The target was a toxin from an Oceanospirillales bacterium.

Target sequence: MPSFKPIRIADPATRDLQAIAEYTASEWGVKQKESYLNLIKQSFKSLSRSGNIGKKRDEIASELYSYSVKKHVVFFRETKKEFLIIRVLHTRMDMEKQF

Starting nanobody (VHH), numbered sequentially along the chain: QVQLVESGGGLVQAGGSLRLSCAVSGRPLSRFAMGWFRQAPGKEREFVAGISSSGSTTYVADSAKGRFTISRDNAKNSVYLQMDSLKPEDTALYYCAASEILIDSKKLRDFFMDYWGQGTQVTVSS

Here is the predicted structure of the unmutated complex.
């Protein structure tokens, strides 16, 4: 498939990423923060280019998918127009209460 | 091969103005959210201003609010940062950056940016 869908990051996911960045820098320093966030960013690009690698999360919301990246889970939807990153939550959170 | 080239930096007295330009080549500007970032010696690089791919929404950091204005000109494939009421604290290397990721947040972060320019120095003397 030659089509490239734009990747959009919803406002709550941006706040999630900012919180992850602050926590990671505080705990392990700026170098580890940059490495970890780059890993998450690359997962967004991989997901947008590859179909069917996320887990369906219909128990949370219709057409919601998830993909685990280290200690976090990326929640996303894909439409015909865009690939939307909705949340990036720590694996230990109660996922249903975050939506 | 996307390239970003900043220009317009220089030495200016406090209270003065500068206009930075960022010429984008390789892809239409309309494909990017664009941002200006700066880095002073010994500090982390920080967000200054951003503009959505459509140009309808702009974001300005609190430290620059009311003084700096970001704009884009898709016909010239360029983004601008108008800097007014400059302070010595604005002294930094200023970077233009582009993101293929469309961001709904008012806070652009450097980790969202895919392409970076080399930077243009702004020095504000007291």
């Amino acid at each position: 498939m030659p089509s490239f869908k734009p990747i959009r990051i919803a406002d709550p996911a941006t706040r999630d990423l900012q919180a992850i960045a602050e926590y990671t820098a505080s705990e392990w320093g700026v170098k580890q923060k940059e490495s970890y966030l780059n890993l998450i960013k690359q997962s967004f690009k991989s997901l947008s280019r590859s179909g069917n690698i996320g887990k369906k999360r219909d128990e949370i919301a219709s057409e919601l998918y998830s993909y685990s990246v280290k200690k976090h889970v990326v929640f996303f939807r894909e439409t015909k127009k865009e690939f939307l990153i909705i949340r990036v939550l720590h694996t230990r959170m109660d996922m249903e209460k975050q939506f | 091969q996307v390239q970003l080239v900043e220009s317009g930096g220089g030495l200016v007295q406090a209270g003065g103005s500068l206009r930075l330009s960022c010429a984008v080549s390789g892809r239409p500007l309309s494909r990017f959210a664009m941002g200006w970032f700066r880095q002073a010696p010994g500090k982390e690089r920080e967000f200054v201003a951003g503009i959505s791919s459509s140009g309808s929404t702009t974001y300005v950091a609190d430290s620059a609010k009311g003084r700096f204005t970001i704009s884009r000109d898709n016909a010239k494939n360029s983004v601008y940062l108008q800097m007014d009421s400059l302070k010595p604290e604005d002294t930094a290397l200023y970077y233009c950056a582009a993101s293929e990721i469309l961001i709904d947040s008012k806070k652009l972060r450097d980790f969202f940016m895919d392409y970076w320019g080399q930077g243009t120095q702004v020095t504000v003397s007291s």

Every structure and every effect on binding described here was computed by a prediction model, and none was measured in a laboratory.

## Design 1: I101L/K107L

The predicted binding outlook for I101L/K107L was strongly positive relative to the starting nanobody. Both positions lay in CDR3, the binder's third complementarity-determining loop. Leu101 rested against target Ile7, Ile9 and Lys41, as isoleucine had. Lys107 had only grazed target Thr14, whereas Leu107 packed against Asp11 and Thr14 and made a backbone hydrogen bond to Gln18.

Nearby, binder Leu102 gained packing with target Ile7, and binder Phe111 with target Gln18 and Ala21, while binder Phe112 lost target Ile9. A compact nonpolar side chain at 107 may have seated the loop better against the target's helix, although neither edit was tested alone. This design became the running best.

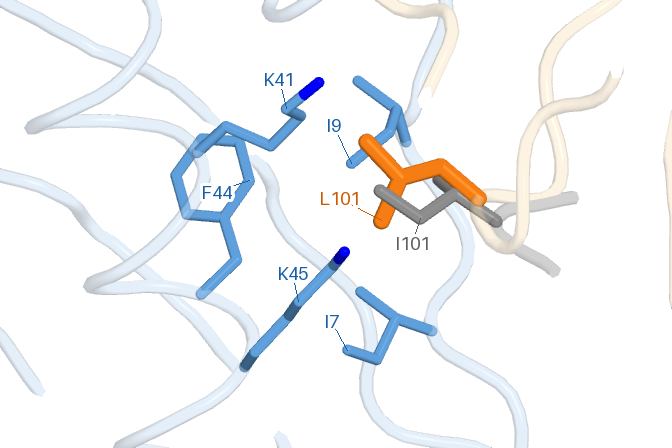
I101L beside target Ile7, Ile9, Lys41 and Phe44, with the old side chain in gray, the new one in orange and target residues in blue. In every panel, a dashed line is a polar contact in that particular model; only those that persist from model to model count as bonds in the text.

## Design 2: R109T/F112E

R109T/F112E, compared with the running best, was predicted to reduce affinity greatly. In the binder's CDR3, Arg109 had lain against target Gln18, and Phe112 against target Thr14 and Leu17. The edited binder could not be placed reliably, so there were no new contacts to inspect. A carboxylate beside the target's nonpolar Leu17 would plausibly be costly, but shortening residue 109 may also have mattered. Neither edit was kept.

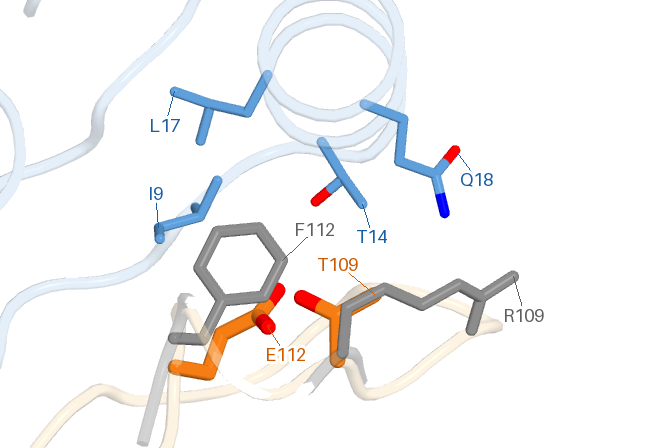
F112E and R109T with target Ile9, Thr14, Leu17 and Gln18.

## Design 3: S105P/F112L

S105P/F112L was evaluated for its effect on binding, and the computed call was favorable. Neither serine nor proline at binder position 105 touched the target consistently. Leu112 only brushed target Thr14, Leu17 and Lys41, where phenylalanine had packed against Thr14 and Leu17. Binder Glu100 gained packing with target Lys45, and binder Leu107 lost its hydrogen bond to target Gln18.

These contacts did not readily explain the gain. Proline restricts the backbone and might have steadied CDR3, but its effect could not be separated from that of Leu112. Both edits entered the running best.

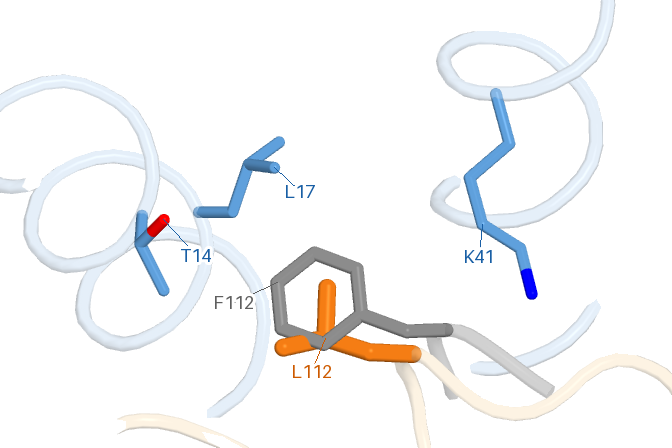
F112L with target Thr14, Leu17 and Lys41.

## Design 4: L101R/L102A

The L101R/L102A variant showed far poorer predicted binding than the running best. Binder Leu101 had sat among target Ile7, Ile9, Lys41 and Phe44. Binder Leu102 had covered target Pro6, Ile7 and Arg8, while its backbone hydrogen-bonded to the backbone of Ile7 and Ile9, as neighboring strands do in a sheet.

No dependable bound structure emerged after the edits. Arginine probably brought charge into a largely hydrophobic site, and alanine offered little packing beside the target strand. Either could have been damaging, and both were dropped.

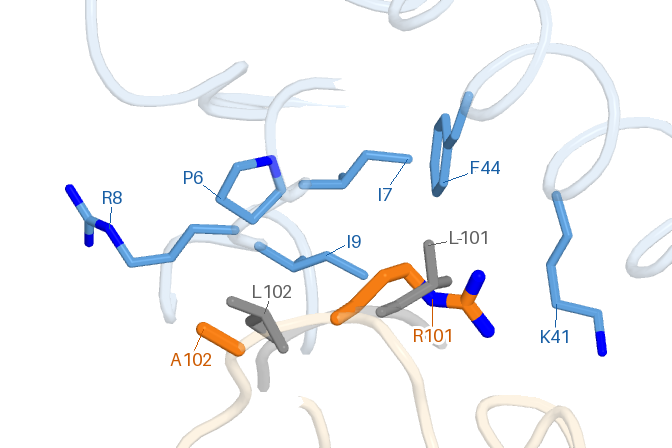
L101R and L102A with target Pro6, Ile7, Arg8, Ile9, Lys41 and Phe44.

## Design 5: D104R/L107I

D104R/L107I left the modelled hold on the target much looser than that of the running best. Binder Asp104 had been close to the like-charged target Asp11, and Arg104 replaced that apparent repulsion with packing and a salt bridge. Binder Ile107 kept leucine's contacts with target Asp11 and Thr14.

Elsewhere, packing was lost between binder Glu100 and target Lys45, and between binder Leu101 and target Phe44. The contacts did not clearly account for so large a drop, but they showed that a new salt bridge need not mean a better design. The edits were discarded.

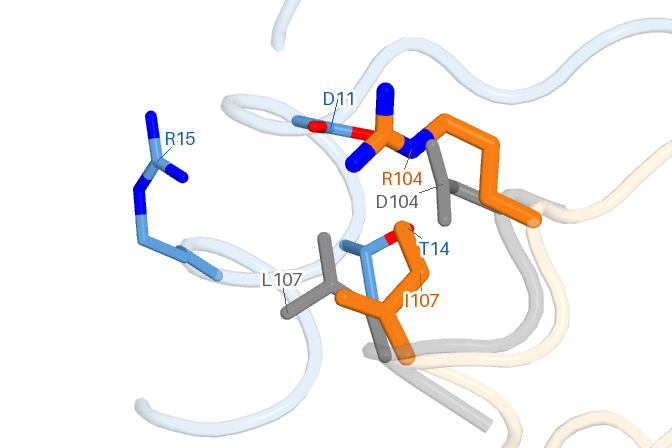
L107I and D104R with target Asp11, Thr14 and Arg15.

## Design 6: L102I/F111Y

Predicted affinity for L102I/F111Y was compromised relative to the running best. Binder Ile102 preserved leucine's contacts along the target strand. Binder Phe111 had nestled against the target's helical residues Leu17, Gln18, Ala21 and Leu37, with a backbone hydrogen bond to Lys41. Tyr111 retained only Ala21 and Leu37, and binder Glu100 and Leu101 lost their packing with target Lys45 and Phe44, respectively.

Burying a hydroxyl without a partner is costly, so tyrosine may have suited this mostly nonpolar patch less well, though the edit was not isolated. The running best stood.

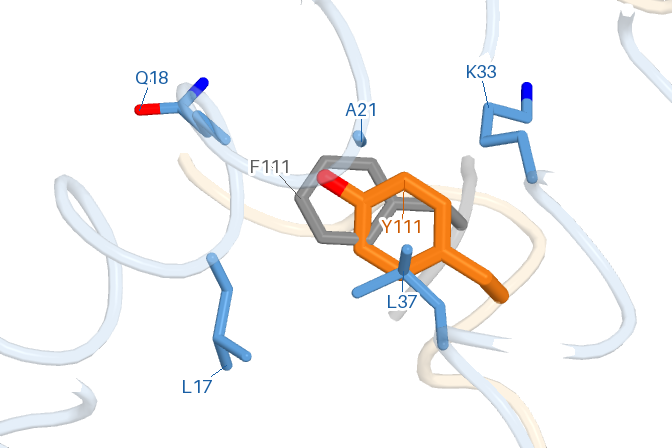
F111Y with target Leu17, Gln18, Ala21, Lys33 and Leu37.

## Design 7: I103T/R109T

The computed binding outlook for I103T/R109T was strongly negative against the running best. Binder Ile103 had packed against target Ile9, and binder Arg109 had lightly touched target Gln18. Neither threonine held a lasting contact, and the binder shifted on the target. Its Glu100 lost both packing and a salt bridge with target Lys45, and its Leu102 left target Pro6.

Making residue 103 polar may have removed a hydrophobic support for the loop. However, R109T had also been part of design 2, so it remained a suspect. Both edits were set aside.

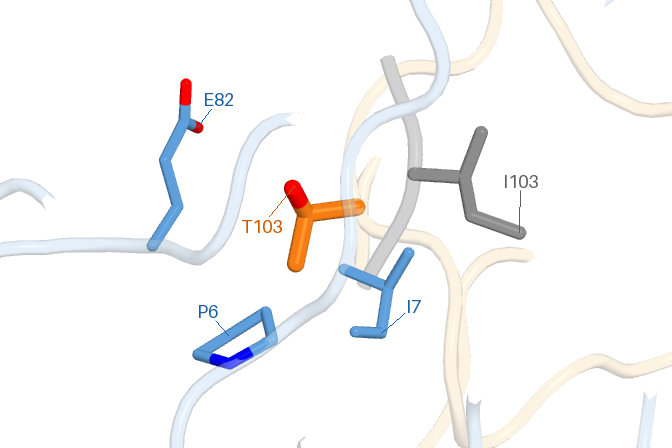
I103T with target Pro6, Ile7 and Glu82, the old binder superimposed on the new pose.

## Design 8: L102R/F111W

L102R/F111W, compared with the running best, was predicted to reduce affinity. Binder Arg102 kept the backbone pairing and the packing with target Pro6 and Arg8, but no longer packed against Ile7. Binder Trp111 covered the same helical patch as phenylalanine, yet lacked the backbone hydrogen bond to target Lys41. Binder Glu100 and Leu101 again lost packing with target Lys45 and Phe44.

The larger ring may have displaced the loop's backbone, or a positive charge beside target Arg8 may have been unwelcome. The pair was not carried forward.

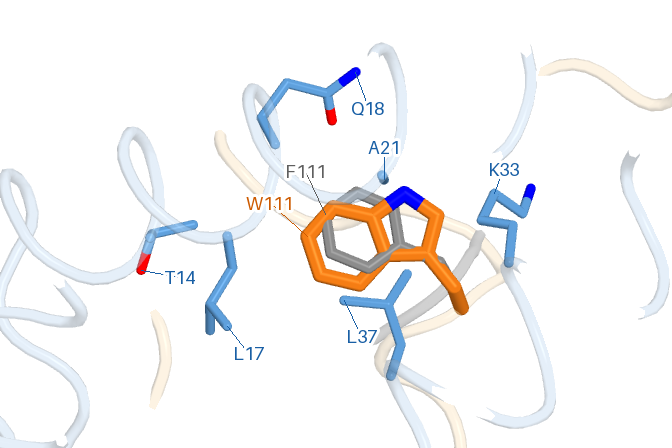
F111W with target Leu17, Gln18, Ala21 and Leu37.

## Design 9: L101T/F111Y

When L101T/F111Y was evaluated against the running best, the predicted effect on binding was very unfavorable. Binder Thr101 still touched target Ile7 and Ile9 but lost Lys41 and Phe44, and binder Tyr111 again held only target Ala21 and Leu37. Binder Glu100 lost its packing and salt bridge with target Lys45, and binder Leu102 its packing with target Ile7.

Threonine was probably too short and polar to span the gap between the target's strand and helix, adding to any cost of Tyr111. Neither edit was retained.

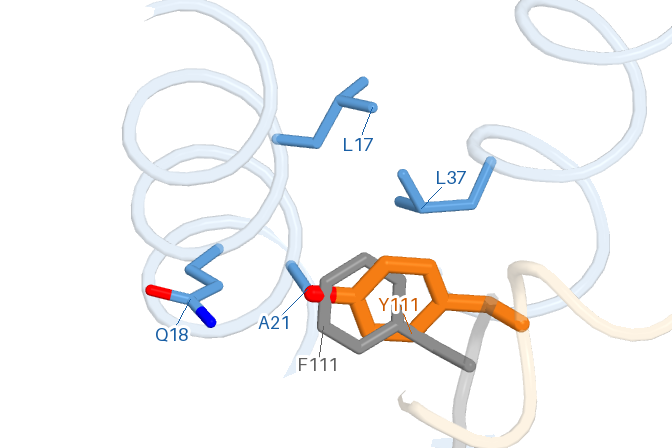
F111Y with target Leu17, Gln18, Ala21 and Leu37.

## Design 10: L102Y/F111Y

The L102Y/F111Y variant showed much poorer modelled binding than the running best. Binder Tyr102 kept the backbone hydrogen bonds and lay against target Pro6 and Arg8, giving up packing with Ile7. Binder Tyr111 was once more confined to target Ala21 and Leu37, and binder Leu101 lost target Phe44.

Every design containing Tyr111 had lost the same contacts there and fared worse, which pointed to the hydroxyl as a liability. Why this one fell further than design 6, which differed only at 102, was less clear. The running best was unchanged.

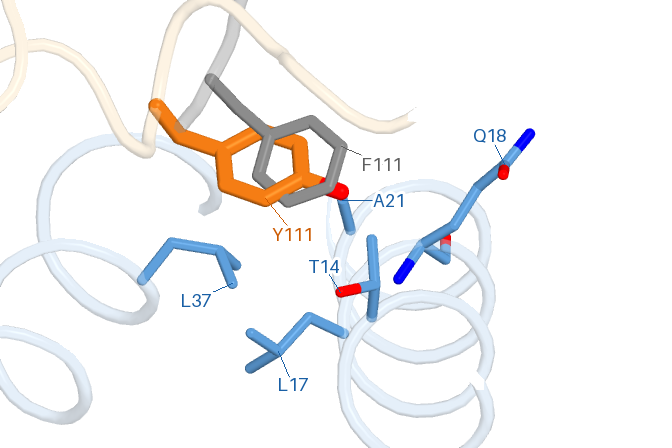
F111Y with target Thr14, Leu17, Gln18, Ala21 and Leu37.

## Design 11: I103F/D114S

I103F/D114S left the predicted hold on the target looser than that of the running best. Binder Phe103 only skimmed target Ile9, despite being larger than the isoleucine that had packed there. Binder Asp114, late in CDR3, had formed salt bridges with target Lys41 and Lys45, whereas Ser114 made no persistent contact.

Binder Asp110 gained a salt bridge with target Lys33, but binder Leu101 lost target Lys41 and Phe44, and binder Glu100 its packing with target Lys45. Lost charge pairing, a poor fit at 103 or both could explain the decline. The edits were dropped.

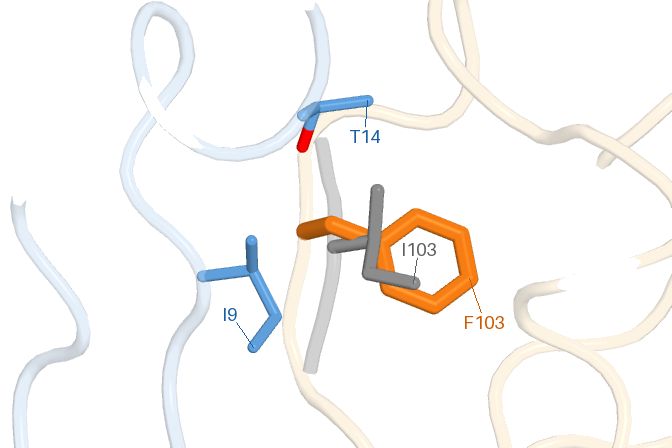
I103F with target Ile9 and Thr14.

## Design 12: L101Y/L102V

Expected affinity for L101Y/L102V was essentially unaltered from the running best. Binder Tyr101 reached target Ile7, Ile9, Lys41 and Phe44, just as leucine had. Binder Val102 packed only against target Arg8 but preserved the backbone hydrogen bonds.

Binder Glu100 and Ile103 lost packing with target Lys45 and Ile9, respectively, and binder Asp114 lost its salt bridge to target Lys41, with no evident net cost. Position 101 apparently had room for a ring, and backbone pairing at 102 may have mattered more than any particular side-chain contact. The running best stayed in place.

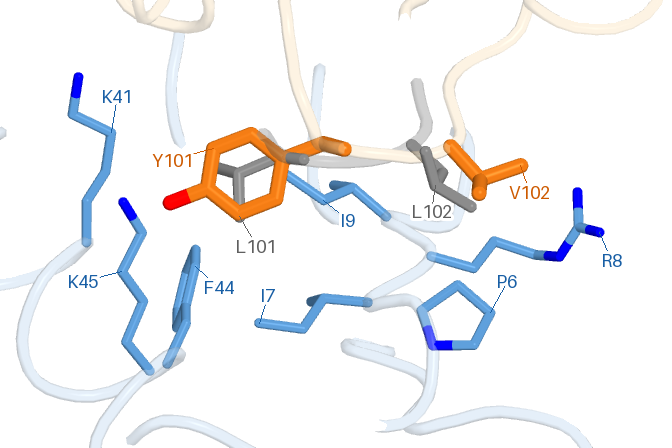
L101Y and L102V with target Ile7, Arg8, Ile9, Lys41 and Phe44.

## Design 13: L102V/L107G

The predicted binding outlook for L102V/L107G was about neutral against the running best. Binder Val102 kept the backbone pairing and packed against target Ile7 and Arg8, though not Pro6. Binder Gly107 lost target Asp11 and scarcely reached Thr14. Binder Arg31 gained contact with target Phe4, while binder Glu100, Leu101 and Phe111 lost packing with target Lys45, Phe44 and Gln18, respectively.

The leucine side chain at 107 thus seemed dispensable here, unless the other changes compensated for it. Neither edit was adopted.

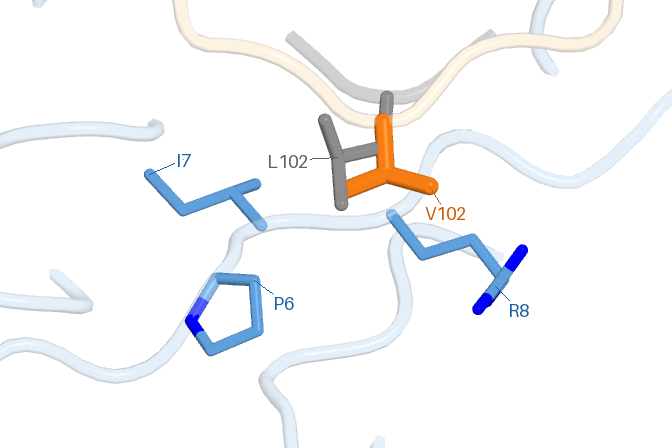
L102V with target Pro6, Ile7 and Arg8.

## Design 14: L102W/I103V

L102W/I103V, compared with the running best, was predicted to enhance affinity. Binder Trp102 maintained the backbone hydrogen bonds and lay against target Pro6 and Arg8, without leucine's packing against Ile7. Binder Val103 kept target Ile9 and added Thr14.

A broad indole ring can stack well against proline and arginine, and valine preserves the branched, nonpolar character of isoleucine in less space. Either might have helped, but tyrosine and arginine at 102 had touched the same residues in poorer designs, so those contacts alone did not establish the cause. Both edits joined the running best.

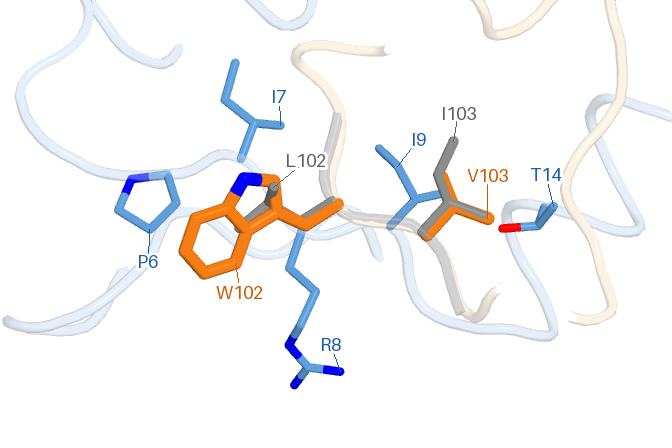
L102W and I103V with target Pro6, Ile7, Arg8, Ile9 and Thr14.

## Design 15: V103Q/F111S

V103Q/F111S was evaluated against the running best, and the computed call on binding was strongly unfavorable. Binder Val103 had contacted target Ile9 and Thr14, and binder Phe111 had covered target Leu17, Gln18, Ala21 and Leu37. With both replaced by polar residues, the prediction settled on no trustworthy arrangement of the complex. Loss of hydrophobic packing was the likely reason, although each edit's share was unknown. Neither was kept.

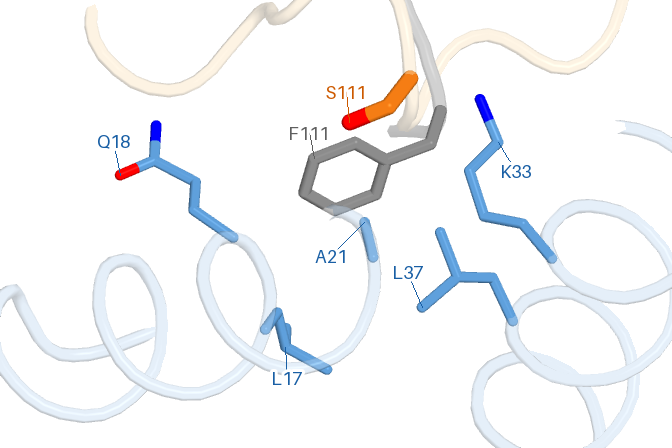
F111S with target Leu17, Gln18, Ala21, Lys33 and Leu37.

## Design 16: D104F/D114N

The D104F/D114N variant showed far poorer predicted binding than the running best. Binder Asp104 had sat near target Asp11, and binder Asp114 had paired with target Lys41 and Lys45. The new binder's position was too uncertain to assign contacts.

Asparagine resembles aspartate in size but cannot form salt bridges, so losing the charge at 114 was a plausible cause. Yet both designs that replaced Asp104 had fallen sharply, and it may have had a role that its target contacts did not reveal. The edits were discarded.

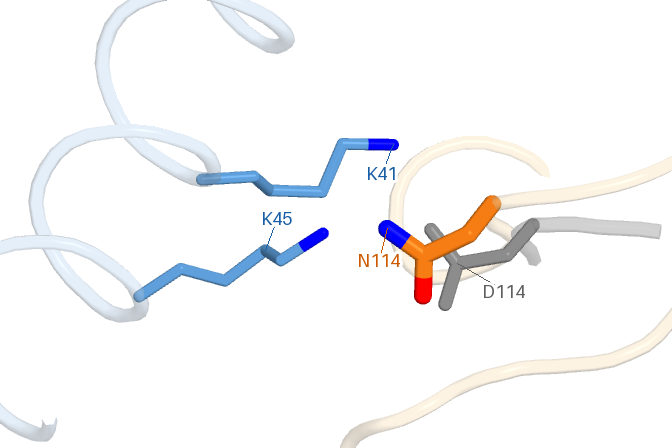
D114N with target Lys41 and Lys45.

## The overall best and what the target favors

Design 14 was the overall best. It carried I101L/L102W/I103V/S105P/K107L/F112L, had a confidently modelled interface, and was predicted to bind far better than the starting nanobody.

Final sequence: QVQLVESGGGLVQAGGSLRLSCAVSGRPLSRFAMGWFRQAPGKEREFVAGISSSGSTTYVADSAKGRFTISRDNAKNSVYLQMDSLKPEDTALYYCAASELWVDPKLLRDFLMDYWGQGTQVTVSS

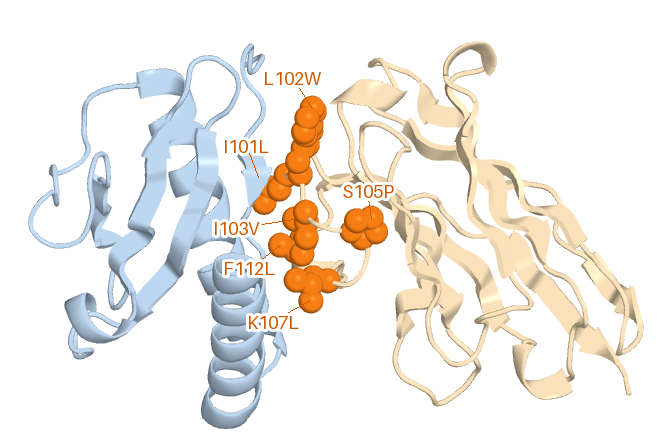
The whole final complex, with the target in pale blue, the binder in pale orange and side chains that differ from the start as orange spheres.

The predictions favored a CDR3 that paired its backbone at position 102 with target Ile7 and Ile9 and surrounded that pairing with hydrophobic packing. Binder position 101 suited a side chain long enough to reach from the target strand to Lys41 and Phe44, with leucine retained and tyrosine apparently tolerated. Tryptophan at 102 with valine at 103 was the best pairing tried there. Phenylalanine was preferred at 111, against target Leu17, Gln18, Ala21 and Leu37.

Around this core, the favored binder had acidic Glu100 facing target Lys45 and Asp114 facing target Lys41 and Lys45. Its Lys106 formed a salt bridge with target Asp11, despite lying near target Arg15. Binder Pro105 and Leu112 helped as a pair with little direct contact, and position 107 appeared less demanding.

The predictions disfavored designs with arginine or threonine at binder position 101, polar or aromatic residues at 103, tyrosine, tryptophan or serine at 111, glutamate at 112, or replacements of Asp104, Arg109 or Asp114. Because edits always came in pairs, each of these preferences remained an inference.